Designing a minibinder against a polymer-forming cytoskeletal protein

The target is a polymer-forming cytoskeletal protein from Bacillota, or possibly one domain of it: MMGKKDKAAYDRPTTVICKDTKVEAGKLTSKSNVQISGHFLGDLDISASLVIGETGYVKGNIKSEYILLAGEVAGNIDVKHQLHITQTAKVKGDVIAGTVIIDEGAHLEGGIKMRDSGAQVNQDKSSEEENKVEIKSEPRKSSGVSSMFD

The starting binder is: SARLLRFLREKFRGGPRIFREMAEELERYAREGRLDELERYYTRRFREFLKKNPGKVEEYAPYKMAFYDLLEEARAAQ

Folding the sequences together gives this model.
């Protein structure tokens, strides 16, 4: 997708499965944002953002680019970029994501695997593992930052 | 651009201030090559917002999704 964004792109409608709605489907595929506030039994493949609201429940496997999770998921989650598991969320299954944020109060039963190398700035945030300077300075210019307190 | 800023202001006018503030900063951060920094800052602000507004994810999901749409558009234009 070569940045094809026209004005309609950031004004696209969102598909919403409302509270009190139950969907028993094999798979939902969407190139637009999706919000689940009801019960969805099946798999999700979203090439955009997915929100599972506090009243939402998904049983199945989820693939998406961004996920904001406040409800319950029973299944595996694969997120290309950021997965944000908020304080009300419950997850039973394994998670793969570029970045995982877990708020206090969230419940997770399963493993978390990070997409490695996605942070090409090895020195930037995670402390890169390829060569930690004595373990205390971090790749954010650690050599110049020995004086990060100047 | 001015056109994008005008659209963001109208789209987010009825929403929480943090979404308007973050959307308005998007163009500047894009020009300065700092979109990753904006995303981290926005995430921190959103987490603080949720602490003060429990149970509001469903209500504010549209603003968060719109912000990520714009962020991805800006990244693709880099």
């Amino acid at each position: 997708m070569m940045g094809k964004k026209d004005k309609a792109a950031y004004d696209r409608p969102t598909t919403v499965i409302c509270k009190d709605t139950k969907v028993e489907a094999g798979k939902l595929t969407s190139k637009s944002n999706v919000q689940i506030s009801g019960h969805f039994l099946g798999d999700l493949d979203i090439s955009a953002s997915l929100v599972i609201g506090e009243t939402g429940y998904v049983k199945g496997n989820i693939k998406s680019e961004y996920i904001l999770l406040a409800g319950e998921v029973a299944g595996n989650i694969d997120v290309k970029h950021q997965l944000h598991i908020t304080q009300t969320a419950k997850v039973k299954g394994d998670v793969i994501a570029g970045t995982v944020i877990i708020d206090e109060g969230a419940h997770l039963e399963g493993g978390i695997k990070m997409r490695d190398s996605g942070a090409q700035v090895n020195q930037d945030k995670s402390s890169e593992e390829e060569n930690k300077v004595e373990i205390k300075s971090e790749p954010r210019k650690s050599s110049g930052v020995s004086s990060m307190f100047d | 651009s001015a056109r994008l800023l005008r659209f963001l202001r109208e789209k987010f006018r009825g929403g929480p201030r943090i979404f308007r503030e973050m959307a308005e900063e998007l163009e500047r951060y894009a020009r300065e090559g700092r979109l990753d920094e904006l995303e981290r800052y926005y995430t921190r602000r959103f987490r603080e917002f949720l602490k003060k507004n429990p149970g509001k994810v469903e209500e504010y999901a549209p603003y968060k999704m719109a912000f990520y749409d714009l962020l991805e558009e800006a990244r693709a234009a880099q």

All structures and outcomes here are computed, with effects inferred by comparing predicted interfaces, and none is measured.

We begin with K56H+E58I, in the binder's fourth helix. K56 makes a backbone hydrogen bond to target E54, while E58 hydrogen-bonds to target S37 and T55. This variant is predicted to be a weaker binder than the starting design, which remains the working design. H56 keeps the backbone bond, but I58 merely rests against target Q35 and G53. Isoleucine's side chain cannot hydrogen-bond, which may explain the loss.

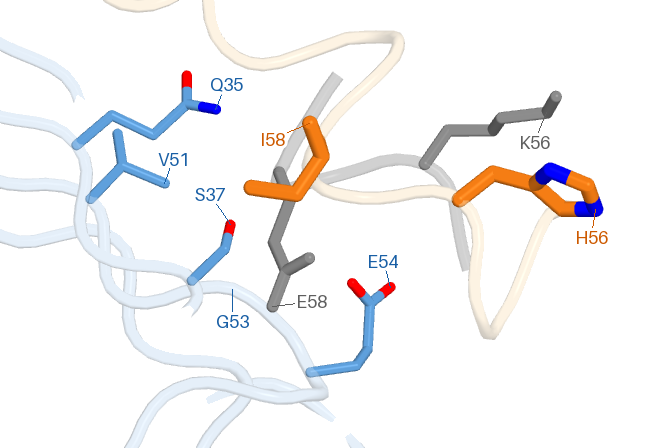
E58I+K56H near target Q35, S37 and E54, with the old binder laid onto the new pose, old side chains gray, new ones orange and target residues blue. Each close-up shows one of several predicted models, with close polar atoms joined by dashes; the text goes by what most predictions agree on, which may be fewer bonds.

Next is R47Q+P54V+E58K+M65L. R47 forms a salt bridge with target D103, P54 grazes target Q87, E58 bonds to target S37 and T55, and M65 lies against target T14, N33, S49 and V51. Predicted binding drops sharply. No reliable placement emerges, so there are no new contacts to read and no single swap to blame.

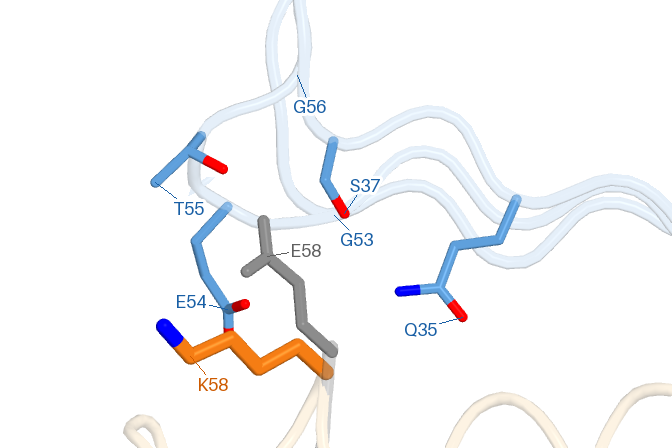
E58K near target S37, E54 and T55, with the variant laid onto the earlier design's pose.

Now take F7A+K11E+R47G+E58D. In the first helix, F7 leans on target Y10 and D11, which K11 only brushes. R47 pairs with target D103, and E58 bonds to target S37 and T55. Carrying these swaps, the binder is expected to attach more firmly, and it becomes the working design. A7 and G47 make little contact, E11 bonds to the backbone of target A9, and D58 bonds to target Q35 and S37. The binder resettles, bringing its E39 and T43 against target Q82. The shorter acid may suit the polar patch at target S37, though credit belongs to the whole set.

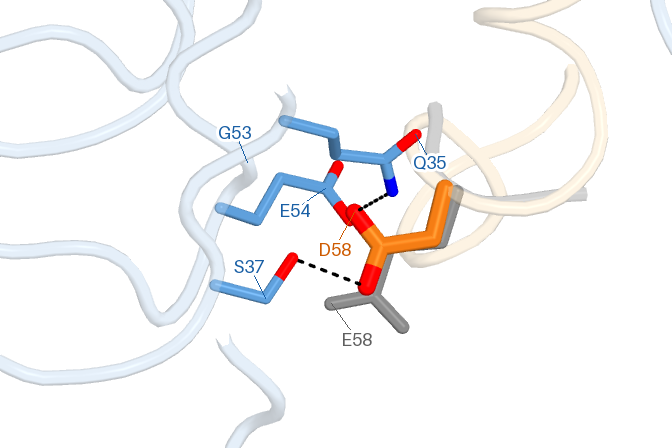
E58D near target Q35 and S37, with the old binder laid onto the new pose.

In E11R+E48F+F49D+E72R, the old E11 lies along target A8, A9 and Y10, and E72 bonds to target Y66. Binder E48 and F49 have no lasting hold on the target. The set is predicted to be strongly affinity-reducing. The complex has no trustworthy arrangement. The charge reversals could be responsible, or aspartate at 49 could disturb the binder's own hydrophobic packing.

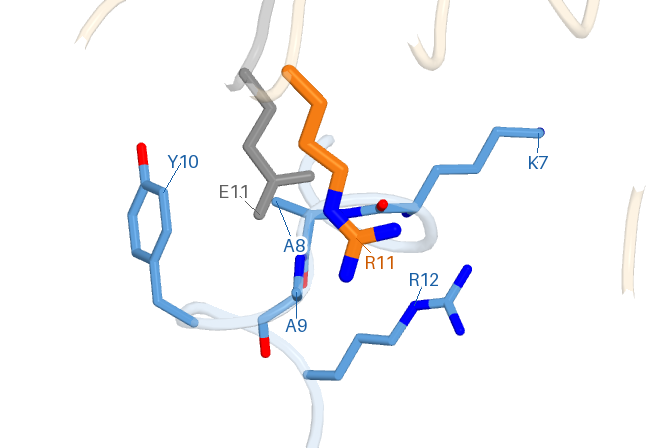
E11R near target A8, A9 and Y10, with the variant laid onto the earlier design's pose.

K51R+R75Q changes both of the main interface helices. K51 touches target Q87 and forms a salt bridge with target E104, while R75 bonds to target Y66. The variant is predicted to perform worse than the working design. R51 pairs with target D103 instead, and Q75 scarcely reaches target Y66. Either change could matter: even a swap that preserves charge can redirect a salt bridge.

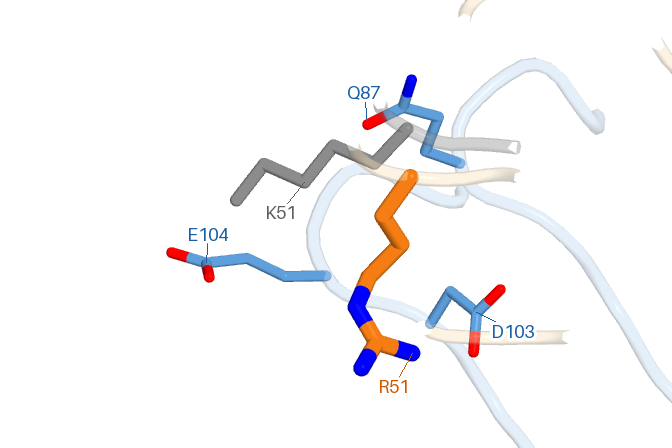
K51R near target Q87, D103 and E104.

Consider Y41F+E72K. Y41 makes no consistent target contact, while E72 rests on target Y66 and bonds to it. The modelled binder plausibly binds about the same, and the working design is unchanged. F41 stays out of contact, and K72 forms a salt bridge with target E65. One polar interaction seems to substitute for another.

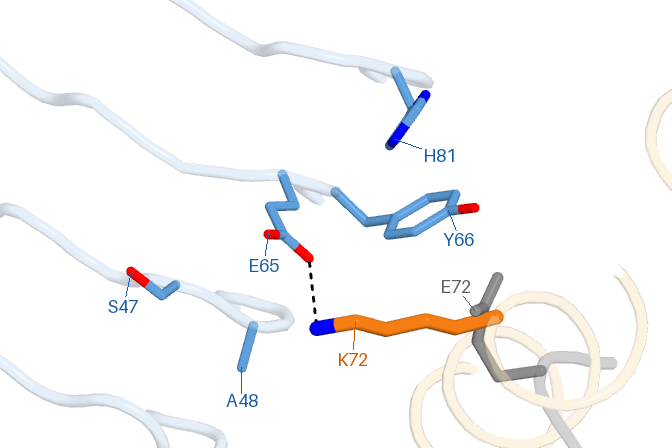
E72K near target E65 and Y66.

The next design is I18M+K52A+K64L+Y68S. I18 and K52 do not engage the target. K64 lies against target L68 and bonds to target Q82 and H84, while binder Y68 covers target S49, Y66 and Q82. This variant is predicted to be a much weaker binder than the working design. L64 keeps only the contact with target L68, and S68 bonds to target S49 and touches Y66. Serine covers far less surface than an aromatic ring, a plausible cost, although it is not tested alone.

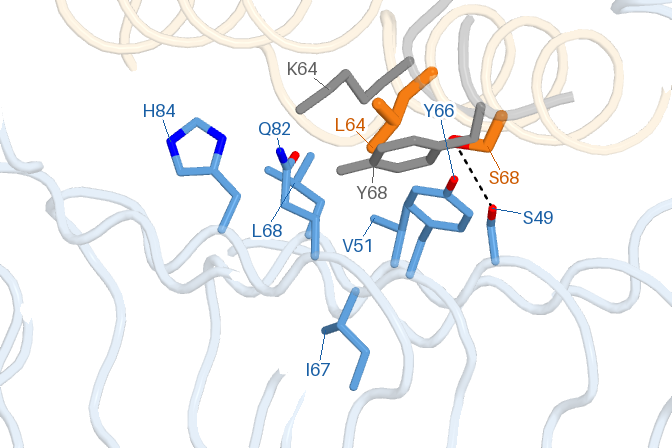
Y68S+K64L near target S49, Y66, L68 and Q82.

In L4W+V57R, L4 has no persistent target contact, and V57 sits against target E54 and A70. Computed binding falls steeply. The binder adopts a different position, with R57 paired to target D11 and W4 still out of contact. A long, charged side chain probably cannot fit where the compact valine sat.

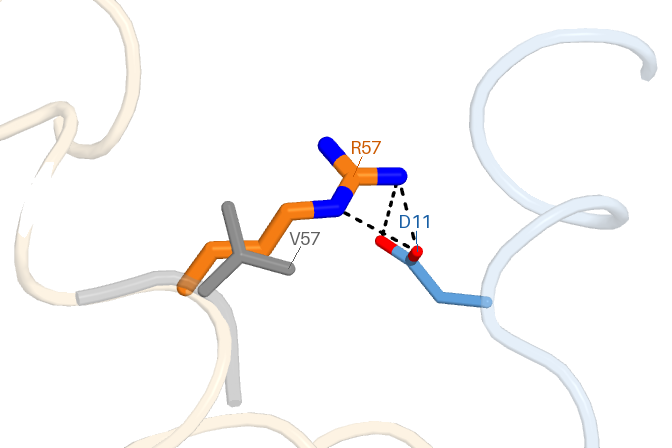
V57R near target D11, with the old binder laid onto the new pose.

Now try F46L+R75K. F46, in the third helix, presses against target L68, and R75 bonds to target Y66. With these swaps, the binder is expected to attach far less firmly. L46 loses steady contact, and K75 only skims target Y66. Both swaps look conservative, but leucine may be too short to span the gap that phenylalanine fills.

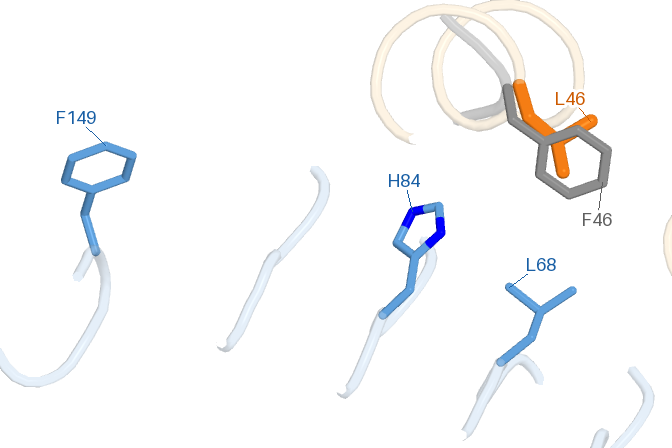
F46L near target L68 and H84.

In E21N+G47Y, E21 is not part of the interface, and G47 lightly touches target H84 and D103. The prediction classes this pair as strongly affinity-reducing. N21 remains uninvolved, Y47 lies against target D103, and binder E39 loses its hold on target Q82. The bulky ring may push the third helix out of position.

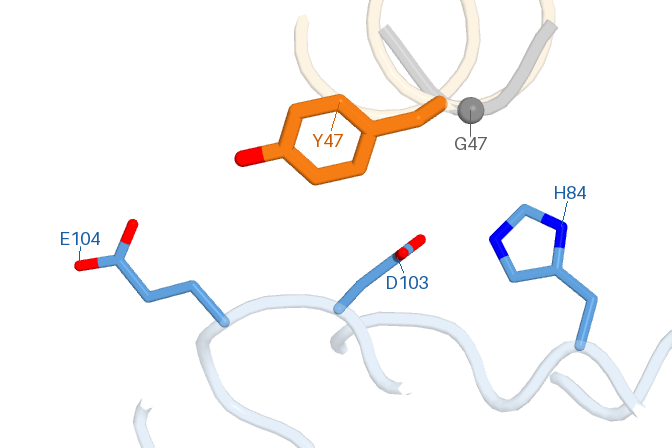
G47Y near target H84, D103 and E104.

Next comes L4R+K64V. L4 makes no regular target contact, while K64 touches target L68 and bonds to target Q82 and H84. The variant is predicted to perform better and becomes the working design. R4 stays out of contact, and V64 keeps only target L68. As the binder moves, its L50 meets target T86, and its V57 gains target L68 and a backbone bond to target E54. A compact hydrophobic residue may allow closer seating. Leucine at 64 accompanied a large loss, but came with Y68S, so the comparison is not clean.

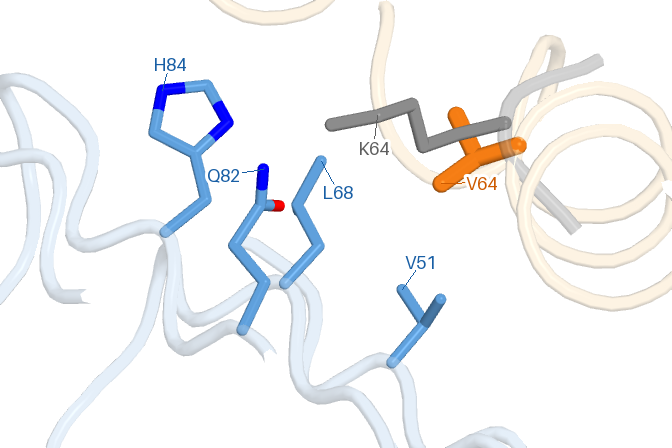
K64V near target V51, L68, Q82 and H84.

In R44T+Y60M+E72Q+R75E, R44 and Y60 have no stable target partners, while E72 and R75 both bond to target Y66. The modelled binder plausibly binds about as well as the working design, which we keep. Q72 touches target E65, E75 touches target H81, and binder L71 moves against target Y66. The original hydrogen bonds appear replaceable, which also cautions against blaming position 75 for the earlier losses.

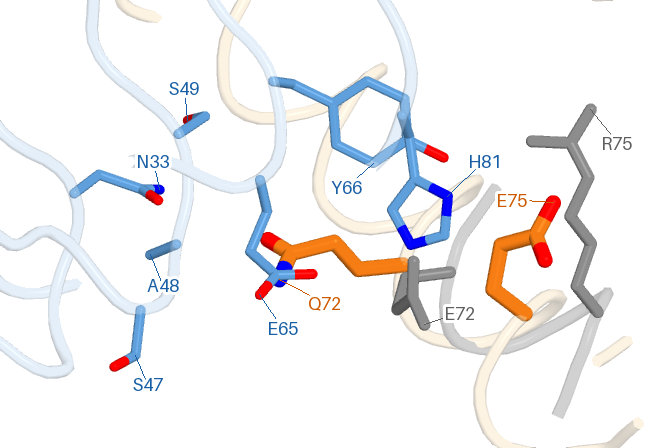
E72Q+R75E near target E65, Y66 and H81.

Now consider L8Q+P16K+K51L+A66P. L8 and A66 brush target R12, P16 makes no lasting contact, and K51 touches target Q87. This variant is predicted to be a far weaker binder than the working design. L51 lies against target D103, and binder D58 and A61 lose target Q35. Proline lacks the backbone hydrogen that a helix needs, so P66 may distort the fourth helix. Leucine beside an acid is another possible cost.

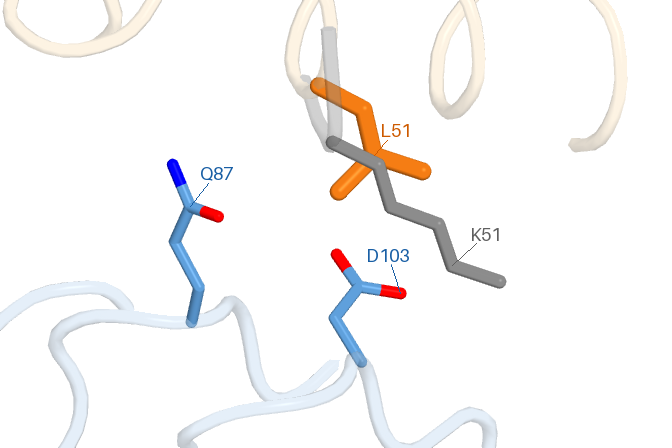
K51L near target Q87 and D103, with the old binder laid onto the new pose.

In G14N+Y68Q, the loop residue G14 does not hold the target, while Y68 lies against target S49 and Y66. Predicted binding drops. N14 grazes target K4, Q68 touches only target Y66, and binder E39 and T43 lose packing against target Q82. As with serine, removing the ring may leave the binder less well seated.

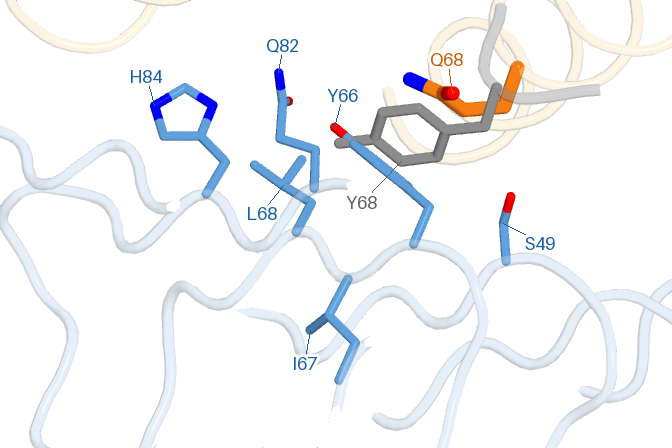
Y68Q near target S49, Y66 and Q82.

G47R+E72M restores the original arginine at 47, where glycine just reaches target H84 and D103, and replaces E72, which bonds to target Y66. The binder is expected to attach less firmly. R47 regains its salt bridge with target D103, and M72 touches target A48, E65 and Y66, but binder T43 loses packing against target Q82 and H84. Since position 72 has tolerated lysine and glutamine, bulk at 47 is a reasonable suspect.

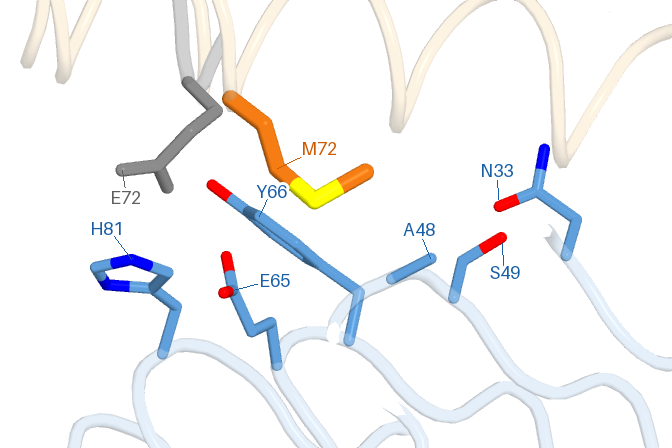
E72M near target A48, E65 and Y66.

G47R+Y68Q combines two swaps we have seen. G47 is in slight contact with target H84 and D103, and Y68 rests against target S49 and Y66. The pair is predicted to be affinity-reducing. R47 again pairs with target D103, Q68 touches only target Y66, and binder E39 loses target Q82. The restored salt bridge does not appear to compensate for the altered seating.

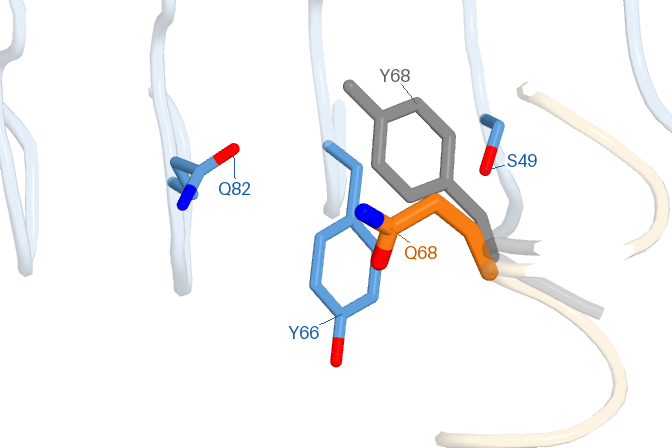
Y68Q near target S49, Y66 and Q82, with the old binder laid onto the new pose.

The best design overall carries L4R+F7A+K11E+R47G+E58D+K64V. It has a confidently modelled interface and is predicted to bind far better than the starting design: SARRLRALREEFRGGPRIFREMAEELERYAREGRLDELERYYTRRFGEFLKKNPGKVDEYAPYVMAFYDLLEEARAAQ

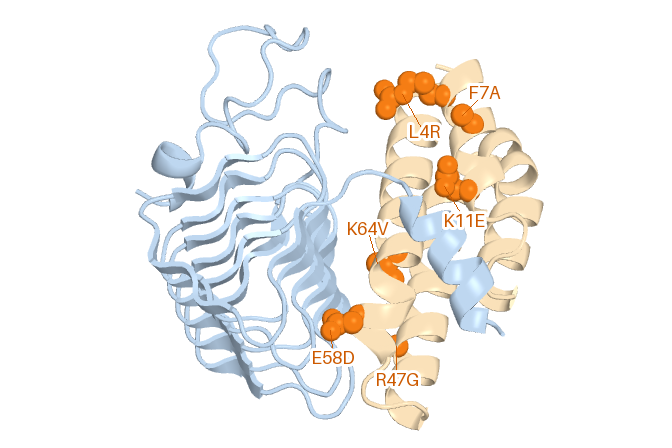
The whole final complex, with the target pale blue, the binder pale orange and the side chains that differ from the start as orange spheres.

The predictions favor a binder that lays its third and fourth helices across the target's strands. Around target L68, they favor hydrophobic side chains: a large aromatic at binder position 46 and compact valines at 57 and 64. Binder A61 and M65 extend this surface over target V51, and a tyrosine at binder position 68 covers target S49 and Y66.

Around that center, the favored contacts are polar. Binder D58 bonds to target Q35 and S37, binder E39 and T43 to target Q82, and binder D69 to target R12 and N33. Lysine is favored at binder position 51 and glycine at 47, while 72 and 75 accept some other polar residues.

The predictions argue against bulk at binder positions 47 and 57, losing the rings at 46 and 68, a nonpolar or positive residue at 58, and proline within the fourth helix. Because every design combines several swaps, these preferences remain inferences. Above all, the predictions favor keeping both helices well seated, even at the price of a salt bridge.